Student: The target is the MTTase N-terminal domain of RimO, the ribosomal protein uS12 methylthiotransferase of Prochlorococcus marinus.

Target sequence: PSVAFAHLGCEKNRVDTEHMLGLLTEAGYSVSSDENDAAVVVVNTCSFIQDAREESVRTLIGLAEQGKELIIAGCLAQHFQEELLESIPEAKAIVGTGDYQHIVDVLKRVEA

Starting minibinder, 77 residues: PPSPKMVVSAEPKEIDGRPVLNILGLLRDPEGGRALVKITYDLETREYEWDIAYSDDPVTEDFVRRMIDMAMEKVFN

Computed backbone of the complex, before any changes:
């Protein structure tokens, strides 16, 4: 199985991205940085500054317009939670800053 | 028509000695249209400008004003 992964924003979230990528690879996923390679995209977002929030939201909208299903992770996801799901219904799941260890279970649920 | 949905960011700043609120707002209508709007709102004069970062449909000034109201309440209340 394959999934695309987008890391947006700050170095503060880099370690979390590396942990999620490791978990996905250990679970047997082929992980690509190219959204054309998968129907589901995990987006690790950053909300540290306004420019990062803008980049995160623009990227989410762009992927949604391409027909991708989204898993939104990181600080933006933690801050907005259900409000974000209502605003971007192509997002099928939220993974907050305390929940990265569950990324594989979340992805399997989205794919079911 | 798109209506305000989410204040993505609202940051007080000072530009040339004037206090402003920089707002990034997401608007959505029930039929799926979206807009991402960047607003600069002068806190002393109550004048504002906006720029469209993304939009499926035209953004009306009424919806920009409603976005400002939401952001003001969020930041100052």
């Amino acid at each position: 199985p394959s999934v695309a992964f987008a890391h947006l924003g700050c170095e503060k979230n880099r370690v979390d991205t590396e942990h999620m990528l490791g978990l996905l690879t250990e679970a047997g996923y082929s992980v690509s940085s190219d959204e054309n390679d998968a129907a589901v995209v995990v987006v690790n977002t950053c909300s540290f500054i306004q420019d990062a929030r803008e980049e995160s939201v623009r990227t989410l909208i762009g992927l949604a317009e391409q027909g991708k299903e989204l898993i939104i992770a990181g600080c933006l996801a933690q801050h907005f939670q259900e409000e974000l799901l209502e605003s971007i219904p192509e997002a099928k799941a939220i993974v907050g800053t305390g929940d990265y260890q569950h990324i594989v279970d979340v992805l399997k649920r989205v794919e079911a | 028509p798109p209506s305000p949905k989410m204040v993505v960011s609202a940051e007080p700043k000072e530009i040339d000695g004037r206090p402003v609120l920089n707002i990034l707002g997401l608007l959505r209508d029930p039929e799926g249209g979206r807009a991402l709007v960047k607003i600069t709102y002068d806190l002393e004069t109550r004048e504002y400008e906006w720029d469209i970062a993304y939009s499926d449909d035209p953004v009306t000034e009424d919806f920009v004003r409603r976005m400002i109201d939401m952001a003001m309440e969020k930041v100052f209340n």

How does the binder sit?

Tutor: All structures and binding effects here are predicted, not measured. The binder lays a sheet against the target's helices. Its M6 rests on target F80, E83 and L84, while its V8, L24, L36 and Y54 cover target R53, E54, V57 and I61. Binder K38 forms a salt bridge with target E54, and binder R34 with target E65 and E90.

Student: The first trial makes M6V and E11H in strand 1. M6 has that patch around target F80, and E11 grazes target I49 and Q50. How is the thermodynamic favourability of binding affected?

Tutor: It is predicted to fall sharply, so the start remains the working design. The binder cannot be placed reliably. Valine may be too short for the patch, but either edit could be responsible.

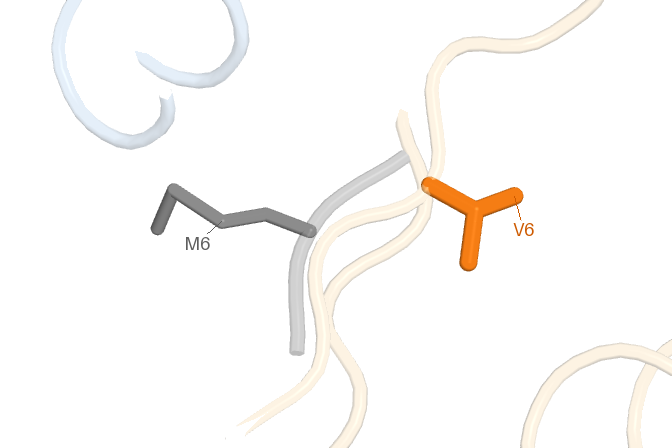
M6V, with the old binder overlaid on the new pose and no target residue near enough to draw; close-ups show old side chains gray, new ones orange and target residues blue. Only one of the repeated predictions is pictured each time, with dashes for its possible hydrogen bonds; some don't hold up in repeat predictions, and the text doesn't count them.

Student: V7 in strand 1 brushes target F80, and A53 in strand 4 brushes target E54 and R58. Evaluate V7M with A53S: better binder, worse binder, or equivalent?

Tutor: A better predicted binder, and both edits stay. M7 takes over target F80, E83 and L84 from binder M6, while S53 hydrogen-bonds to target E54 and R58. Longer hydrophobic reach and a new hydroxyl may both contribute.

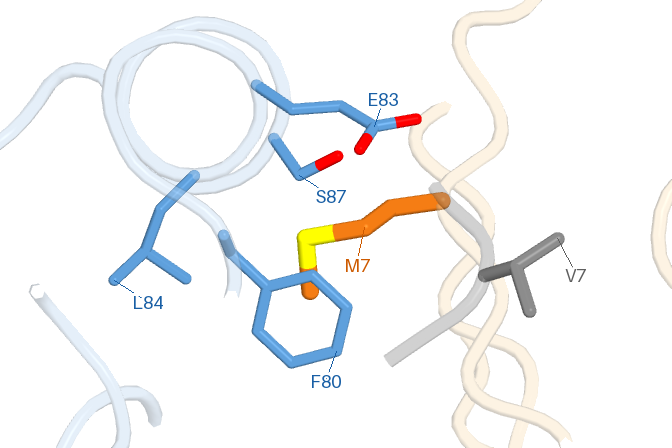
V7M near target F80, E83, L84 and S87, with the old binder overlaid on the new pose.

Student: S9 in strand 1 hydrogen-bonds to target Q50 and R53 and touches F80. D69 in the binder's helix has no lasting contact. How do S9M and D69R affect recognition?

Tutor: Predicted recognition improves, and both are kept. M9 retains the backbone hydrogen bond to target Q50 and lies against R53 and F80. Binder R69 makes no lasting contact, so methionine's packing is the likelier cause, though it is not isolated.

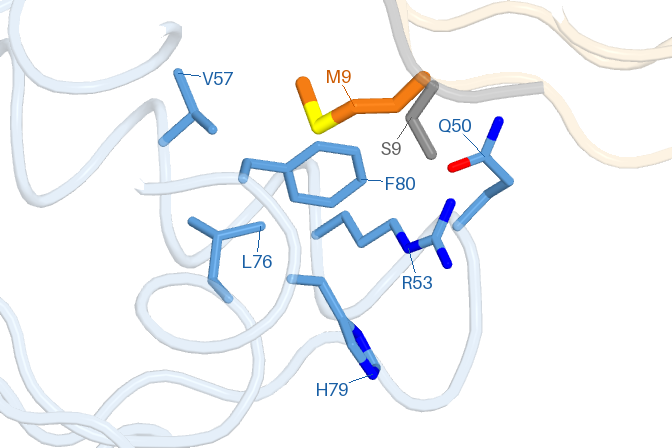
S9M among target Q50, R53, V57, L76, H79 and F80.

Student: N22 in strand 2 has a backbone hydrogen bond with target Q50, and the binder's loop residue D57 has no steady partner. With N22R and D57A, would binding suffer?

Tutor: No, it is expected to hold steady, and neither is kept. R22 preserves that bond, which probably depends little on its side chain, and A57 stays unengaged.

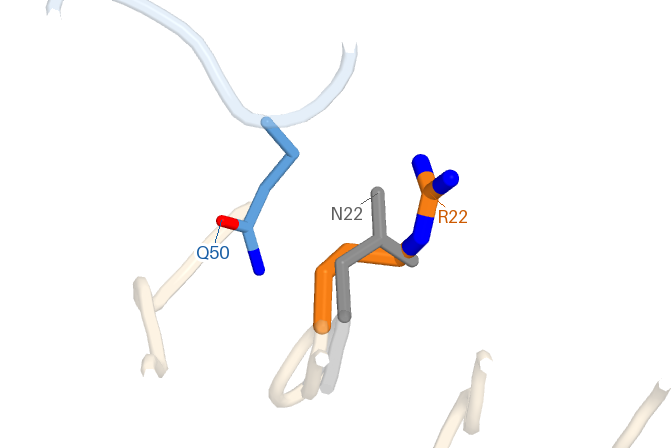
N22R beside target Q50.

Student: R34 in strand 3 now pairs with target E90, and K74 in the binder's helix with target E83. Rate R34Y with K74R: helps, hurts, or neutral?

Tutor: Neutral in the prediction, so the working design stands. Y34 covers target I61, A64, E65 and I88 and hydrogen-bonds to E90, while binder R74 keeps its salt bridge. The added packing may be offset by losses, including binder M9's bond to target Q50.

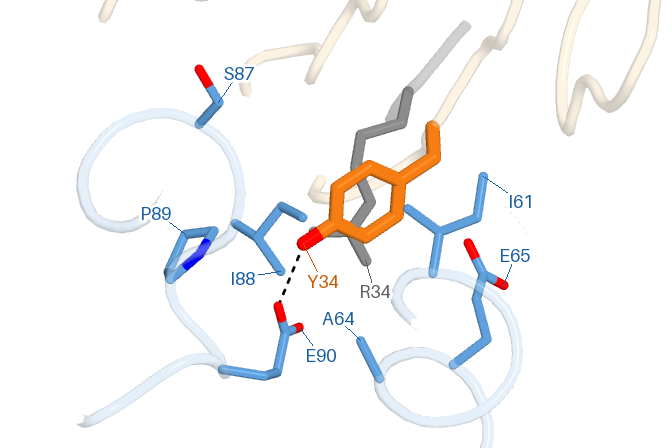
R34Y near target I61, A64, E65, I88 and E90.

Student: Next, K74R, at that bridge to target E83, comes with E61D, at a binder helix position without steady contact. Does binding become more or less favourable?

Tutor: Computed favourability is about the same, and neither is adopted. R74 still pairs with target E83, and binder D61 finds no partner. Both edits conserve charge, which may be why little changes.

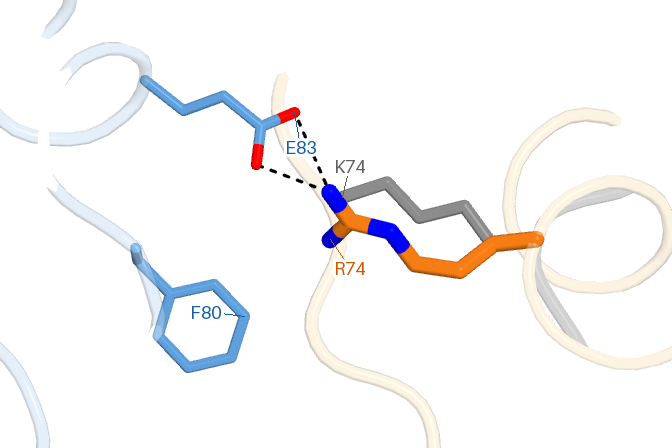
K74R beside target F80 and E83.

Student: K5 in strand 1 skims target E86 and S87, while binder L27 in strand 2 has no stable contact. What do K5R and L27M do to recognition?

Tutor: Modelled recognition looks essentially the same, so neither stays. R5 only skims target E86, and binder M27 gains no contact, apparently adding little to the interface.

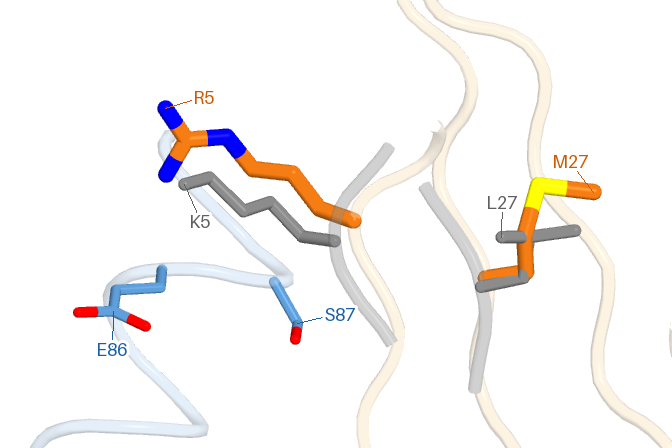
K5R and L27M, with target E86 and S87.

Student: In strand 2, L24 lies against target R53 and E54, and R28 against target S87 and P89. If L24Y and R28Y were made, would binding suffer?

Tutor: Yes, predicted binding suffers badly, and both are dropped. Y28 keeps the same partners, but Y24 shifts to target E54 and V57. Binder L26 and L36 lose target V57, and binder K38 loses its packing against target E54. The ring at 24 may crowd its neighbours, though Y28 could share the blame.

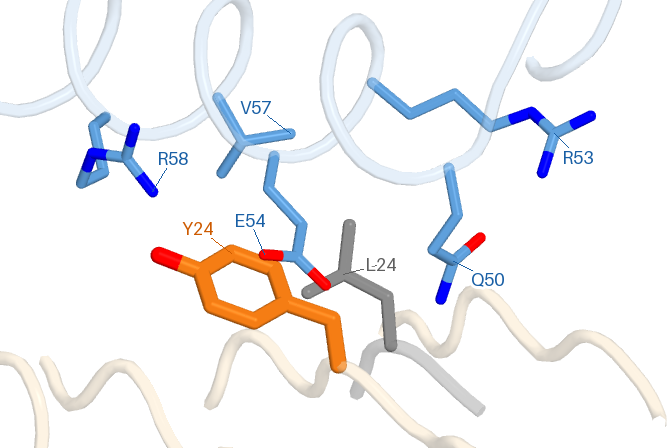
L24Y among target Q50, R53, E54, V57 and R58.

Student: Now K5R comes with R34Y, replacing the lysine skimming target E86 and S87 and the arginine paired with target E90. Does that help, hurt, or do neither?

Tutor: It helps slightly in the prediction, and both enter the working design. R5 settles against target E86. Y34 contacts target I61, E65 and I88 and hydrogen-bonds to E90. Each edit was in a neutral pair earlier, so small packing gains may be adding up.

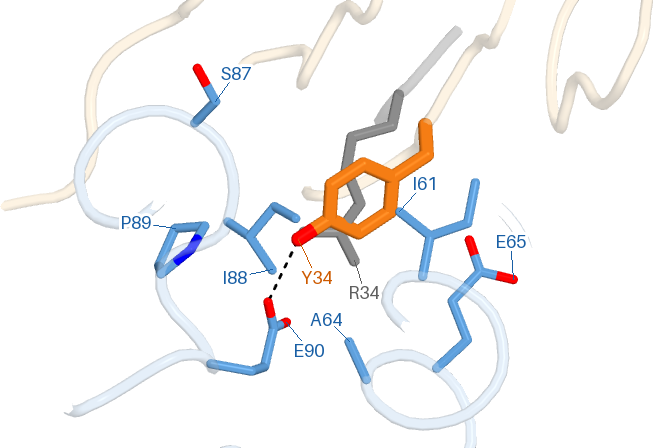
R34Y beside target I61, E65, I88 and E90.

Student: Binder E31, in a loop, and E61, in the helix, both lack steady contacts. How do E31K and E61D affect the favourability of binding?

Tutor: It is predicted to be essentially unaffected, and neither is kept. Neither new residue engages the target, which probably explains why even a charge reversal is tolerated.

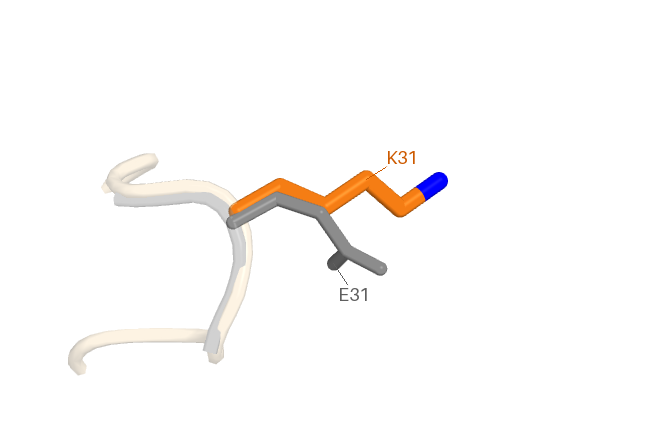
E31K, with no target residue near enough to draw.

Student: In strand 1, M7 covers target F80, E83, L84 and S87, and A10 grazes target Q50 and R53. Evaluate M7R with A10N: better, worse, or equivalent?

Tutor: A far worse predicted binder, so both are discarded. R7 gains a salt bridge to target E86 but leaves F80 and L84. N10 only brushes target R53 and F80, and binder M9 and N22 lose their bonds to target Q50. The charge pair seems a poor substitute for hydrophobic packing, although N10 may also matter.

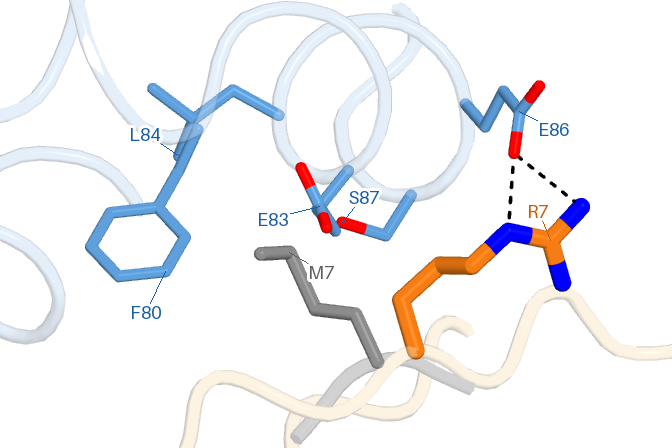
M7R near target F80, E83, L84, E86 and S87.

Student: The binder's loop residue D56 sits near a like charge, target E65, while F63 in its helix has no steady contact. Could you help me understand how D56S and F63H affect recognition?

Tutor: Predicted recognition hardly changes, and the working design stands. S56 hydrogen-bonds to target E65, and binder H63 stays unengaged. Repulsion at this loop may cost little, or binder M9's lost bond to target Q50 may cancel the relief.

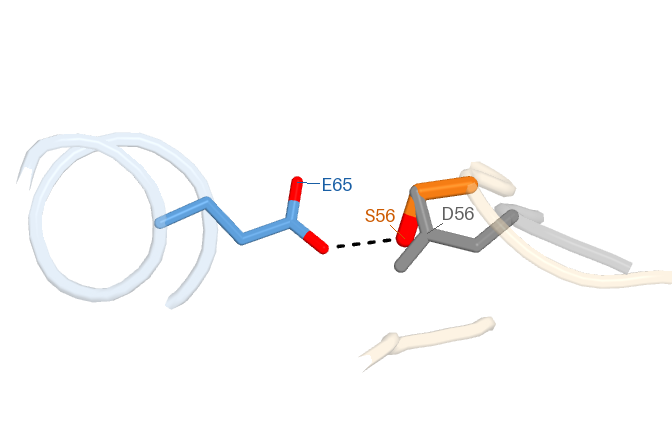
D56S beside target E65.

Student: Binder N22 has its backbone bond with target Q50, and binder S53 hydrogen-bonds to target E54 and R58. Would binding suffer with N22T and S53E?

Tutor: Yes, it is expected to suffer greatly, and neither stays. T22 keeps the backbone bond, but E53 loses serine's hydrogen bonds and puts a negative charge beside target E54. That makes S53E the likelier cause.

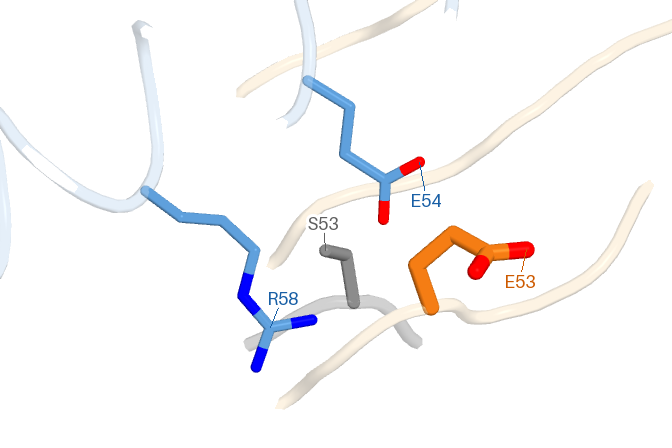
S53E beside target E54 and R58.

Student: In strand 3, Y34 touches target I61, E65, I88 and E90, while binder T40 has no lasting contact. How would you rate Y34R with T40V?

Tutor: It hurts predicted binding, so both are rejected. R34 regains the salt bridge to target E90 and touches I61, but no longer covers E65 or I88. Binder V40 makes no steady contact. This suggests that the ring's broader packing is useful here, though an effect of V40 cannot be excluded.

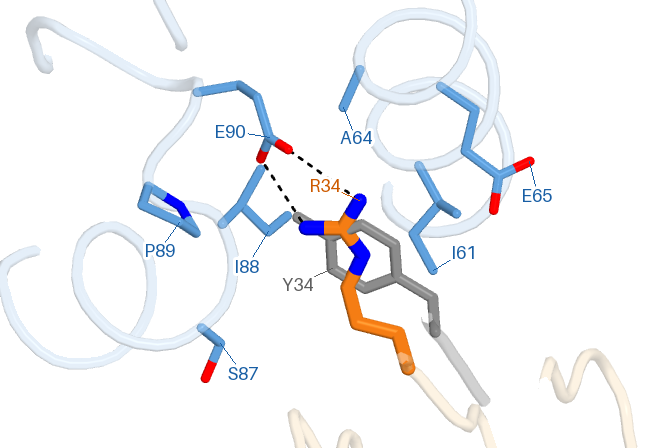
Y34R near target I61, E65, I88 and E90.

Student: Binder A10 grazes target Q50 and R53. Y54, in strand 4, rests on target I61 and E65 and hydrogen-bonds to the latter. What happens to the favourability of binding with A10Q and Y54R?

Tutor: It drops steeply in the prediction, and neither is kept. Q10 gains a backbone hydrogen bond with target R53, but binder R54 has no steady contact, and binder M7 slips off target F80 and S87. Losing the ring may unseat the sheet, as might a larger residue at 10.

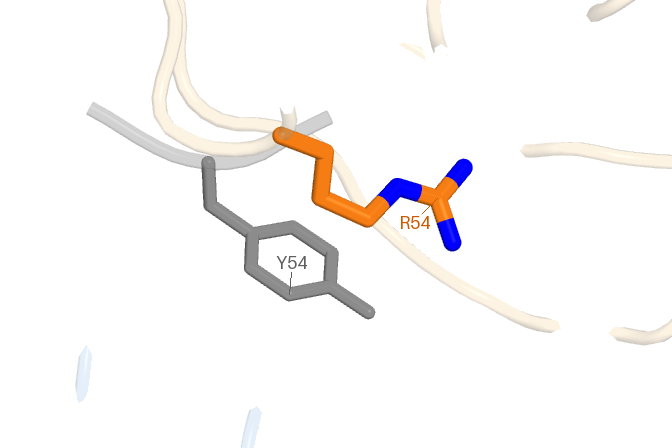
Y54R, with the old binder overlaid on the new pose and no target residue near enough to draw.

Student: Which design comes out best overall?

Tutor: The one carrying K5R, V7M, S9M, R34Y, A53S and D69R. It is predicted to bind far better than the start, with a confidently modelled interface.

Final sequence: PPSPRMMVMAEPKEIDGRPVLNILGLLRDPEGGYALVKITYDLETREYEWDISYSDDPVTEDFVRRMIRMAMEKVFN

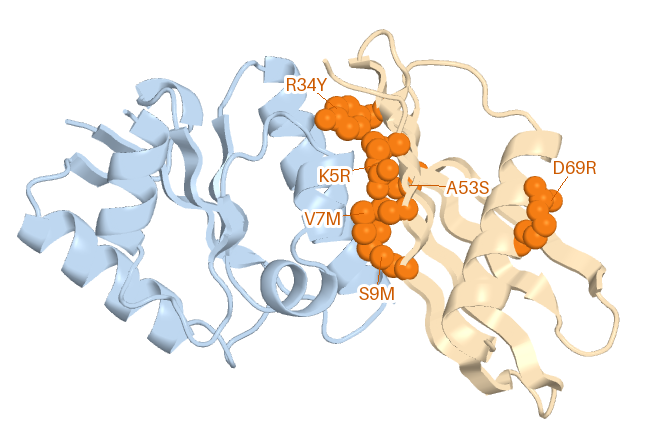
The final complex, with the target pale blue, the binder pale orange and side chains that differ from the start as orange spheres.

Student: What does this target want from a binder?

Tutor: The edits came in pairs, so individual preferences are inferred. The predictions favour flexible hydrophobic side chains at binder positions 7 and 9, with methionines reaching target F80, L84 and V57. They favour a small hydrogen-bonding serine at binder 53, facing target E54 and R58. Tyrosine suits binder 54 and, more modestly, 34, where rings cover target I61 and hydrogen bonds reach nearby glutamates. Binder leucines 24, 26 and 36 fill the middle, while its K38 and K74 pair with target E54 and E83.

The predictions argue against arginine at binder 7 or 54, an acid at 53 and a bulky ring at 24, and they suggest caution about shortening 6 or enlarging 10. Edits away from the interface appear to offer little.